# Designing an antibody Fv against a Rhodoblastus transporter

Target, a Rhodoblastus transporter or possibly one domain of it: MRISARNSIAGKVIGIRHSANTAHVDISIVGTILTAEVTNETVEELDLKIGDKVYAVVKPNDIMLGID

Starting Fv: VH: QVQLVQSGAEVKKPGASVKVSCKASGYTDDYYYLSWVRQAPGQGIEWMGWIFSGDDDTNYAQKVQGRVTMTTDRSTSTAYMDLRSLRSDDTAVYYCARYLDEPDSSGNYPILSMVWGQGTTVTVSS VL: DVVMTQSPLSLPVTLGQPASISCRSSQSIVNIFGMTLLNWFQQRPGQSPRRLIYKVSNRDSGVPDRFSGSGSGTDFTLKISRVEAEDVGFYYCMQILDGLSTFGGGTKVEIK

Co-folded model of the target and the binder:
């Protein structure tokens, strides 16, 4: 699967924390951590493991604009 | 608490290679990014690259691309930086540095800690 | 490559007076998530670098509150509100964008 570099940042999974229906996936992108909230089903479908290379993807609909 | 201890000073001739080690103590996290930087005498700090311990994925600065290899050994908590085809302008103090990232229980942005090794002087001279 | 330009290169300051160091990037360093990974480091004579500020304005643990960072886009500033003798040394900005890092050229702070 290929993802455009314009809408993603490569990172590594460093934590997976499950709740009842969802999981928080901690992704290190050098110099900071992003946390994604996904379903437990997504973790299983993607077979996510600690150390996996992933891409944190920004959907166009999630982009917000700010002006001073 | 967590310390990075680097190997000792090296004196090398041009054309040789040097391998600097960086060992973590007091900490056992197996998955981390570690960066190498260097500082020539009387000069500023230059980033050389990073390595991820889990799969040895690397990213090198363009200036050293092709001459540097970074590796990790998770069994000894040690990172290595091997610089080949040494030149006199590679004379510098070499530092390792890493982030100590711990997510909080709510998944908010963690407080990023950064720890540095003590430095390893590499002198390249005829 | 993102170029980080610091000014001044040398900053003699009277003890107890403020100091201000500028860092300018050759391009925006804001990533696609709106984060600016701009750090400030202090290097005292004969020592390893120490991070003072991360993400533009956040002080690292144990850093005195006389240090503050600010800026956005391409222009960033480190301020020391009241310079103390222990603040002598070199100061560097550093950016991280898309897994690549670059340091500014450094600013020497000294007591005049």
């Amino acid at each position: 699967m290929r993802i455009s570099a314009r809408n993603s940042i490569a990172g590594k999974v460093i934590g997976i924390r499950h709740s009842a229906n969802t999981a928080h996936v901690d992704i290190s992108i050098v110099g900071t951590i992003l946390t994604a909230e996904v379903t437990n089903e997504t973790v299983e479908e993607l077979d996510l493991k600690i150390g996996d290379k992933v891409y944190a993807v920004v959907k166009p609909n999630d982009i917000m604009l700010g002006i001073d | 608490q967590v310390q990075l201890v680097q190997s000792g000073a090296e004196v090398k001739k041009p054309g040789a290679s040097v391998k600097v080690s960086c060992k973590a103590s007091g900490y056992t996290d197996d998955y981390y990014y570690l960066s190498w930087v260097r500082q020539a005498p009387g000069q500023g700090i230059e980033w050389m690259g990073w390595i991820f311990s889990g799969d040895d994925d690397t990213n090198y600065a363009q200036k050293v691309q092709g001459r540097v290899t970074m590796t990790t050994d998770r069994s000894t908590s040690t990172a290595y930086m091997d610089l080949r085809s040494l030149r006199s302008d590679d004379t510098a103090v070499y530092y390792c540095a890493r982030y100590l990232d711990e997510p909080d229980s709510s998944g908010n942005y963690p407080i990023l800690s950064m720890v540095w090794g003590q430095g390893t002087t590499v002198t390249v001279s005829s | 490559d993102v170029v980080m330009t610091q000014s001044p290169l040398s900053l003699p300051v009277t003890l107890g007076q403020p100091a201000s160091i500028s860092c300018r990037s050759s391009q925006s360093i804001v990533n696609i998530f709106g984060m600016t990974l701009l750090n400030w480091f202090q290097q005292r004579p004969g020592q390893s670098p120490r991070r003072l500020i991360y993400k533009v304005s956040n002080r690292d643990s144990g850093v005195p509150d006389r240090f503050s960072g600010s800026g956005s886009g391409t222009d960033f500033t480190l301020k020391i509100s009241r310079v103390e003798a222990e603040d002598v040394g070199f100061y560097y900005c550093m950016q991280i964008l898309d897994g690549l890092s670059t340091f500014g050229g450094g600013t020497k702070v000294e007591i005049k």

The site combines strand residues, including I9, K12, I14, R17, D26, S28 and I33, with loop residues such as I29 to T32 and I50. Binder residues carry H: (heavy) or L: (light), and unprefixed residues are the target's. Numbering is sequential along each chain.

Every structure and binding outcome here is computed, not measured. Each mutant is built on and compared with the baseline, the best design so far.

## The heavy-chain loops and CDR-L1

Q: Is H:D101E/L:F33V bad news for predicted binding?

A: No, neither good nor bad. H:D101 grazes I33, whereas H:E101 reaches I14 but lies near the like-charged D26, which H:P110 now touches. L:F33 covers I9, L34, A56 and V58, and the smaller valine keeps only L34. Gains and losses may cancel.

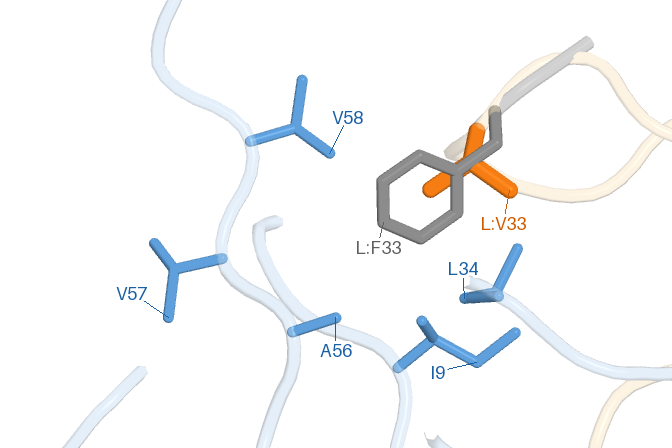
L:F33V near I9, L34, A56 and V58, with the old side chain gray, the new one orange and target residues blue. Only one of the repeated predictions is pictured each time, with dashes for its possible hydrogen bonds; a bond that most other predictions lack is treated as absent in the text.

Q: What would you expect from H:Y33M?

A: Expect much weaker binding. H:Y33, in CDR-H1, rests against K12, S28 and V30, while the mutant has no reliable pose. Flexible methionine probably cannot stand in for the broad ring.

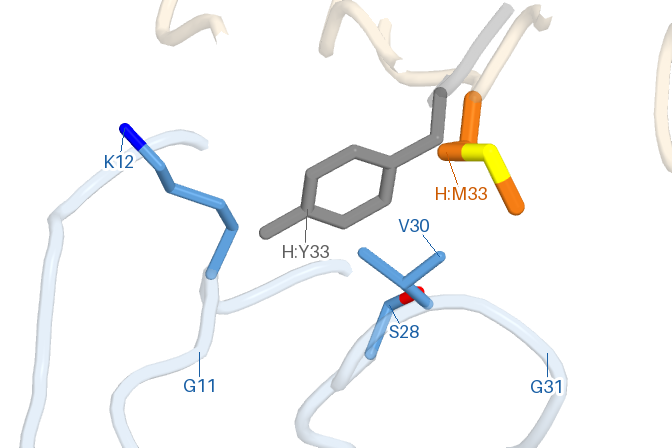
H:Y33M, overlaid on the baseline pose, near K12, S28 and V30.

Q: Would H:Y33D bind any differently from the baseline?

A: Yes, far more weakly in the prediction, again without a dependable pose. Aspartate could in principle pair with K12, but it offers little surface to V30.

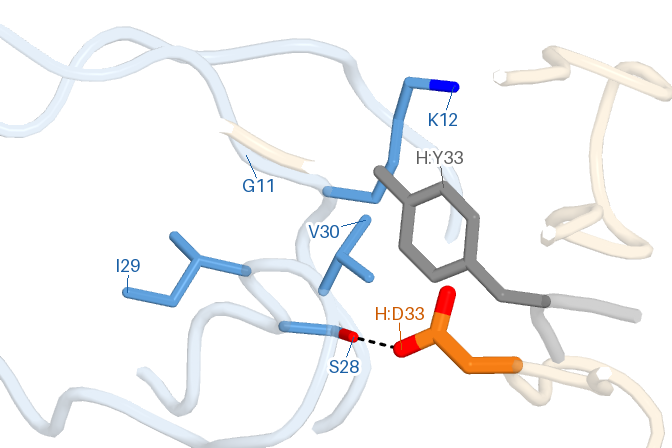
H:Y33D near K12, S28 and V30.

Q: Does H:S106K bind more tightly than the baseline?

A: No, predicted binding is about as tight. Neither serine nor lysine holds a lasting target contact from this CDR-H3 position.

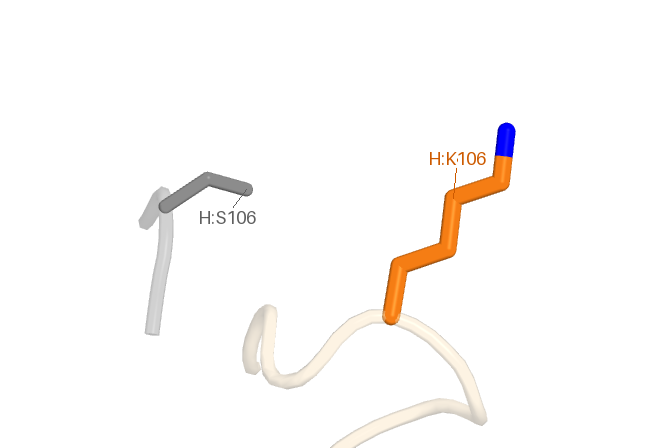
H:S106K, with the old binder overlaid on the new pose and no target residue close enough to draw.

Q: Is H:S106A bad news for binding?

A: No, it is predicted to be roughly neutral. Alanine also stays clear of the target, so the serine hydroxyl seems dispensable.

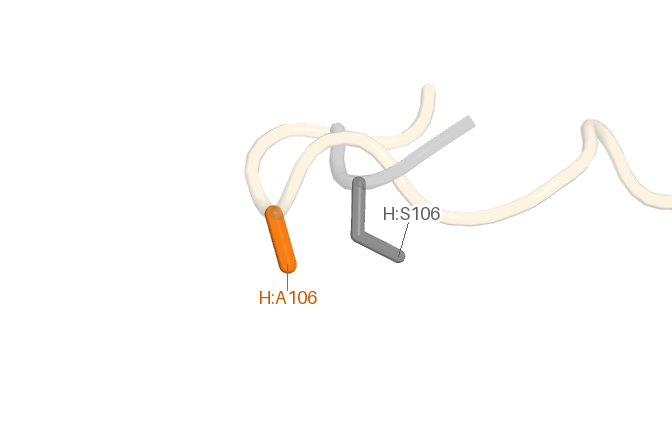
H:S106A, with no target residue close enough to draw.

## Around K12 and I14

Q: What would you expect from H:D55H?

A: Expect weaker binding. H:D55, in CDR-H2, forms a salt bridge with K12, and the mutant cannot be placed with confidence. Histidine lacks the negative charge that presumably helps hold the lysine.

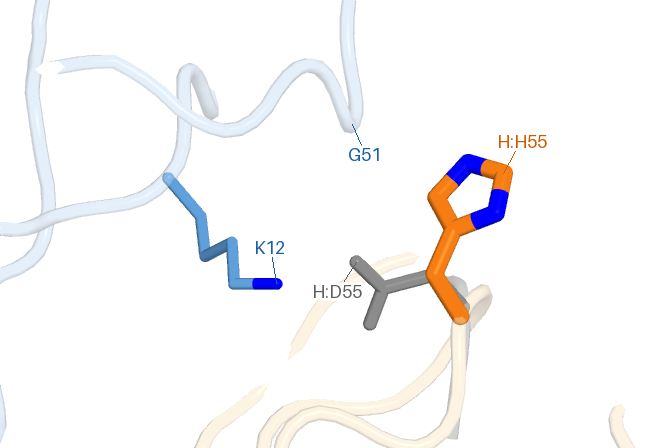
H:D55H, overlaid on the baseline pose, near K12 and G51.

Q: Would H:D101I change binding?

A: Yes, it is predicted to strengthen it. Where aspartate only brushes I33, isoleucine packs against I14, and H:Y33 gains I29. A nonpolar side chain plausibly suits I14 and avoids placing an acid near D26. This mutant becomes the baseline.

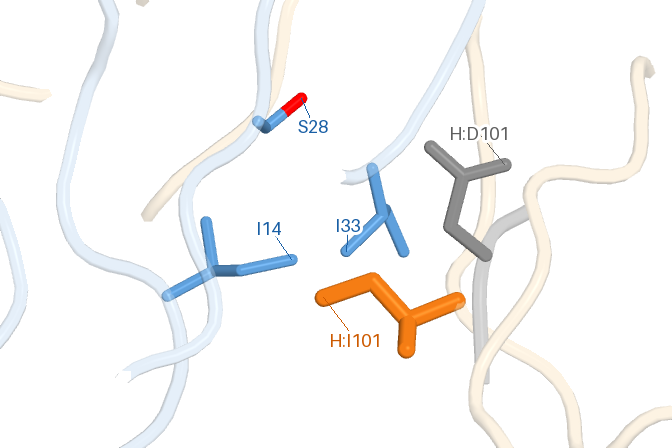
H:D101I near I14, S28 and I33.

Q: Does H:Y31D/H:Y33N bind more tightly than the new baseline?

A: No, far less tightly by prediction, and no convincing pose emerges. H:Y31 normally covers I50 and G51, and H:Y33 covers K12 and S28 to V30. Short polar side chains probably cannot fill those spaces, though the two effects are not separable.

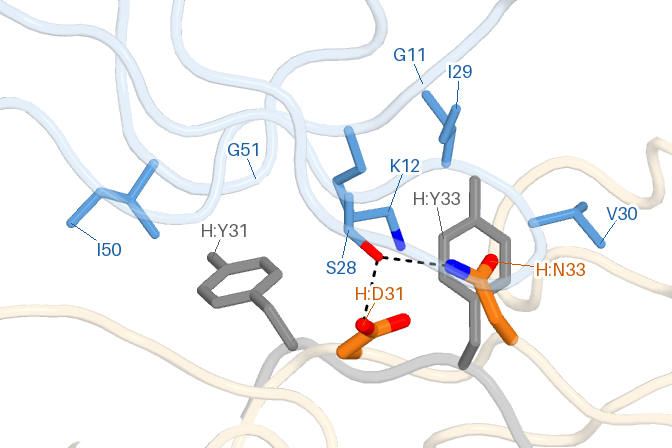
H:Y31D/H:Y33N near K12, S28, V30, I50 and G51.

Q: Is H:Y33R bad news for binding?

A: Yes, the prediction is much worse, with no trustworthy pose. Arginine removes the ring from K12 and S28 to V30, and its charge may also repel K12.

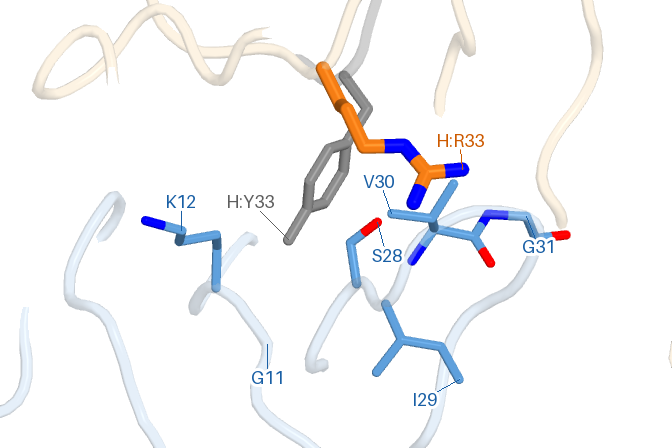
H:Y33R, overlaid on the baseline pose, near K12, S28, I29 and V30.

## Around T32 and I33

Q: What would you expect from L:L37F?

A: Expect weaker binding. Phenylalanine keeps leucine's contact with T32 and adds I29. However, H:Y33 loses I29, L:I32 loses V58, and a salt bridge between H:D57 and K53 disappears. The extra bulk may push the partners out of alignment.

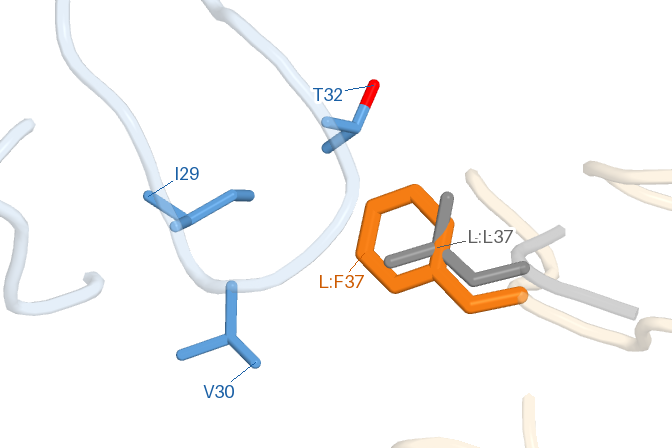
L:L37F near I29, V30 and T32.

Q: Would H:L112I/L:N31L bind any differently?

A: Yes, more weakly in the model. H:I112 keeps leucine's contacts with T32 and I33 but loses G31. L:L31 only skims I9, which asparagine packs against, and L:F33 loses I9 and A56. The K53 salt bridge also goes. New contacts from H:I101 to I33 and H:N108 to R17 apparently fail to compensate, and either replacement could be responsible.

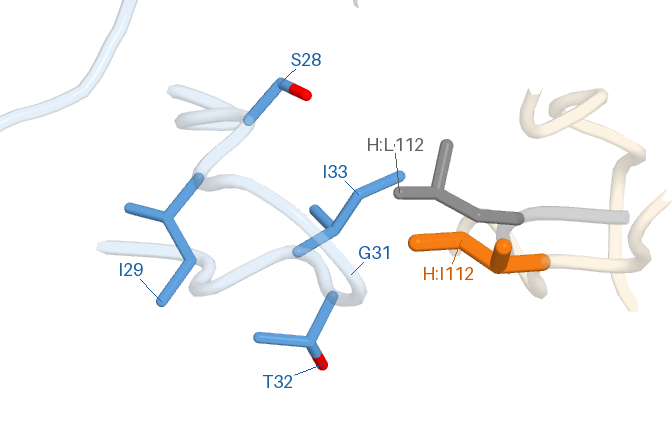
H:L112I near G31, T32 and I33.

Q: Does H:I111L/L:K55Y bind more tightly than the baseline?

A: No, less tightly by prediction. L:Y55 packs and hydrogen-bonds with T32, which lysine hardly reaches in this baseline. But H:L111 gives up isoleucine's faint touch on I33, and both the K53 salt bridge and the contact between L:I32 and V58 vanish. An added hydrogen bond does not guarantee a gain.

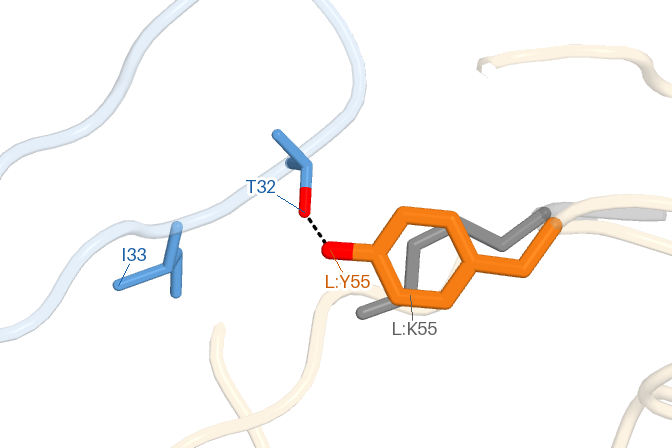
L:K55Y near T32 and I33.

Q: Is H:P110E bad news for binding?

A: Yes, predicted binding weakens. Proline sits against D26 and I33, whereas glutamate just grazes I33. Repulsion from D26 or a looser CDR-H3 could explain the decline.

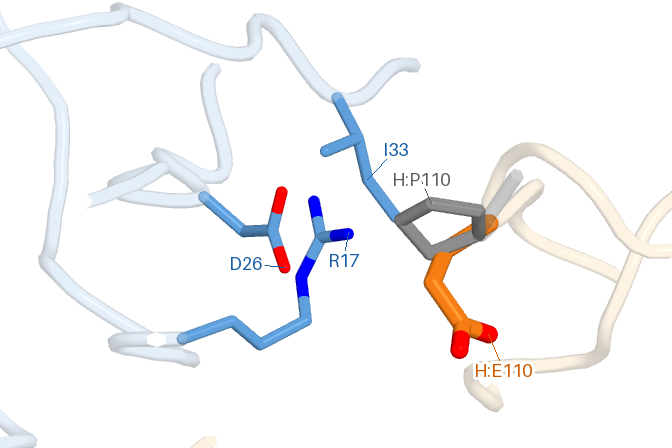
H:P110E near R17, D26 and I33.

Q: What would you expect from H:I111W?

A: Expect stronger binding. Tryptophan, like isoleucine, scarcely meets I33, so the benefit looks indirect. H:G107 and H:N108 gain backbone hydrogen bonds with R17, and H:Y109 packs against T35, suggesting a repositioned CDR-H3. The K53 salt bridge is lost here too, so it appears expendable. H:I111W joins H:D101I in the baseline.

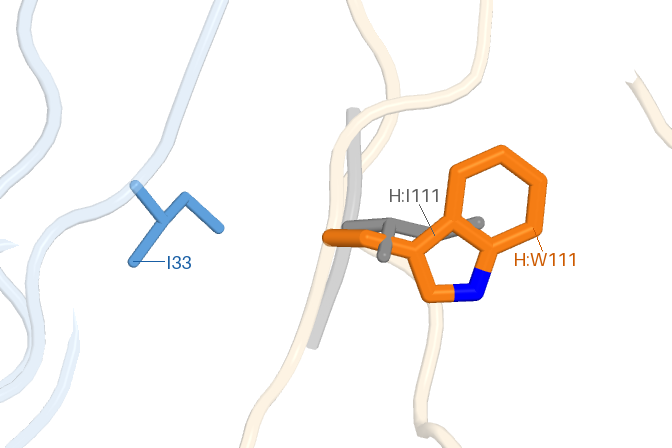
H:I111W near I33.

## Around G31 and G51

Q: Would H:Y99R bind any differently?

A: Yes, far more weakly in the prediction. Tyrosine lies against G31. Arginine instead hydrogen-bonds to S28 and the I29 backbone and touches T32. L:L37 gains G31, but H:L112 loses it and H:N108 loses R17. The new bonds probably cannot repay burying a charge and removing a ring from the flat glycine surface.

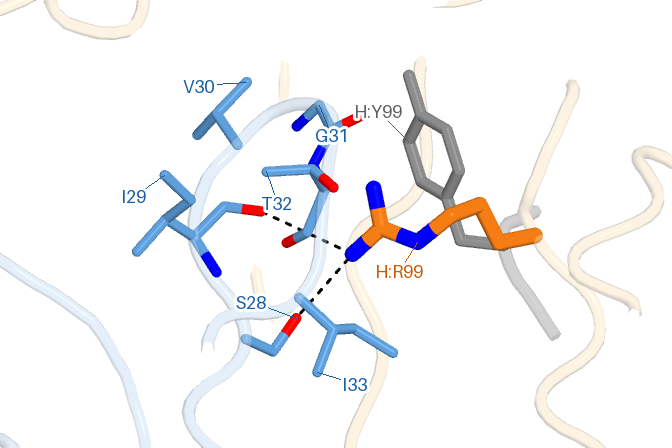
H:Y99R near S28, I29, G31 and T32.

Q: Does H:Y31I bind more tightly than the baseline?

A: No, it is predicted to bind less tightly. Isoleucine keeps I50 but loses G51, suggesting that spanning both takes tyrosine's breadth.

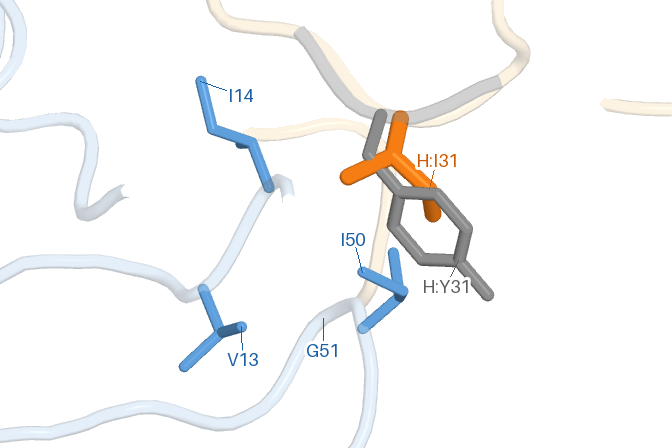
H:Y31I near I50 and G51.

Q: Is L:G99A bad news for binding?

A: No, predicted binding is about the same. Neither residue engages the target steadily from CDR-L3, so the added methyl seems harmless.

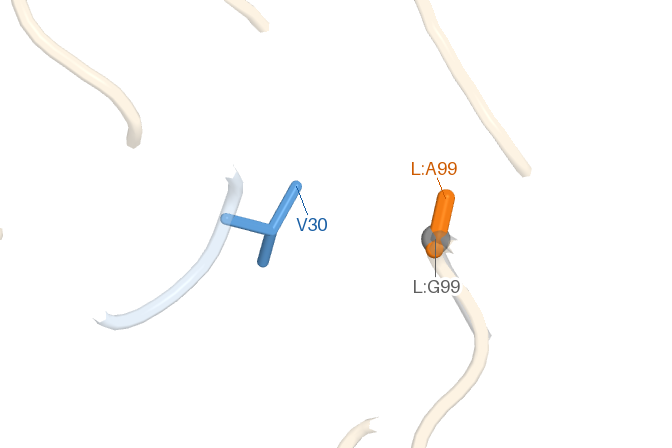
L:G99A near V30.

Q: What would you expect from H:I101V/L:L37D?

A: Expect stronger binding. Valine lightly touches I14 and I33 where isoleucine packs against I14. Aspartate brushes G31 and T32 where leucine packs against T32. H:Y99 gains V30, while H:Y33 loses I29, H:Y109 loses T35 and L:M35 loses L34. These contacts do not readily explain the gain, and neither replacement can be credited alone. Both are carried forward.

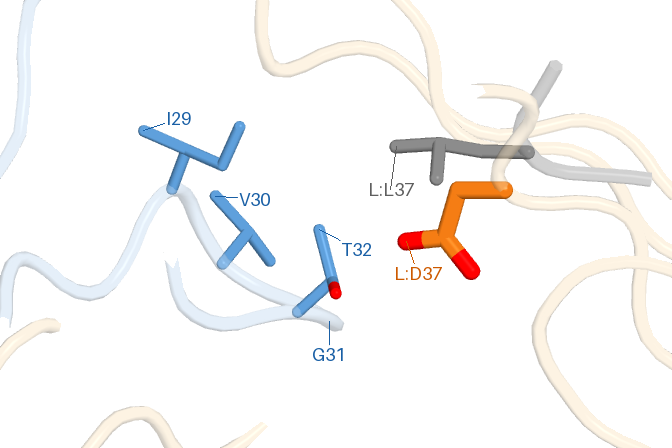
L:L37D near I29, V30, G31 and T32.

## The whole interface

The best design is H:D101V/H:I111W/L:L37D relative to the start. It is predicted to bind far better than the starting Fv, with moderate confidence in the modelled interface.

Final sequence: VH: QVQLVQSGAEVKKPGASVKVSCKASGYTDDYYYLSWVRQAPGQGIEWMGWIFSGDDDTNYAQKVQGRVTMTTDRSTSTAYMDLRSLRSDDTAVYYCARYLVEPDSSGNYPWLSMVWGQGTTVTVSS VL: DVVMTQSPLSLPVTLGQPASISCRSSQSIVNIFGMTDLNWFQQRPGQSPRRLIYKVSNRDSGVPDRFSGSGSGTDFTLKISRVEAEDVGFYYCMQILDGLSTFGGGTKVEIK

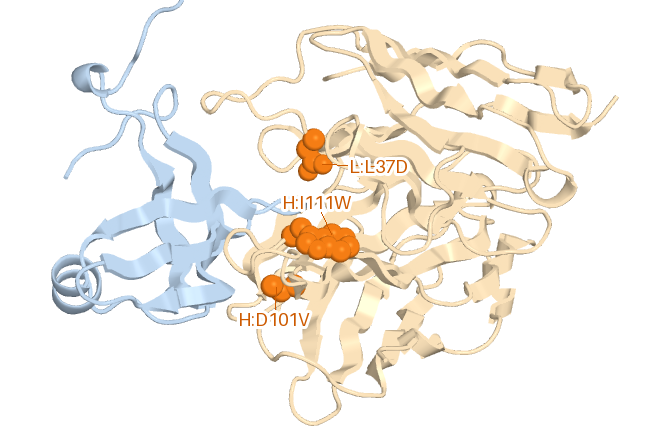
The final complex, with the target pale blue, the binder pale orange and side chains that differ from the start as orange spheres.

The predictions favor keeping tyrosine at H:31 against I50 and G51, at H:33 against K12, S28 and V30, and at H:99 against V30 and G31. They favor an acid at H:55, which shares K12 with H:D57, and proline at H:110 beside D26 and I33. Nonpolar support comes from H:W50 and L:I96 on V30, H:F52 on K12 and G51, H:L112 on G31 to I33, and L:I32 and L:F33 around I9 and V58, though none is tested alone.

They also favor a branched nonpolar residue at H:101 and tryptophan at H:111, which accompanies backbone hydrogen bonds to R17. Aspartate suits L:37, at least alongside H:V101, while H:106 and L:99 tolerate the replacements tried. The changes to avoid are replacing those three tyrosines, removing the charge at H:55, putting an acid at H:110 and adding bulk at L:37.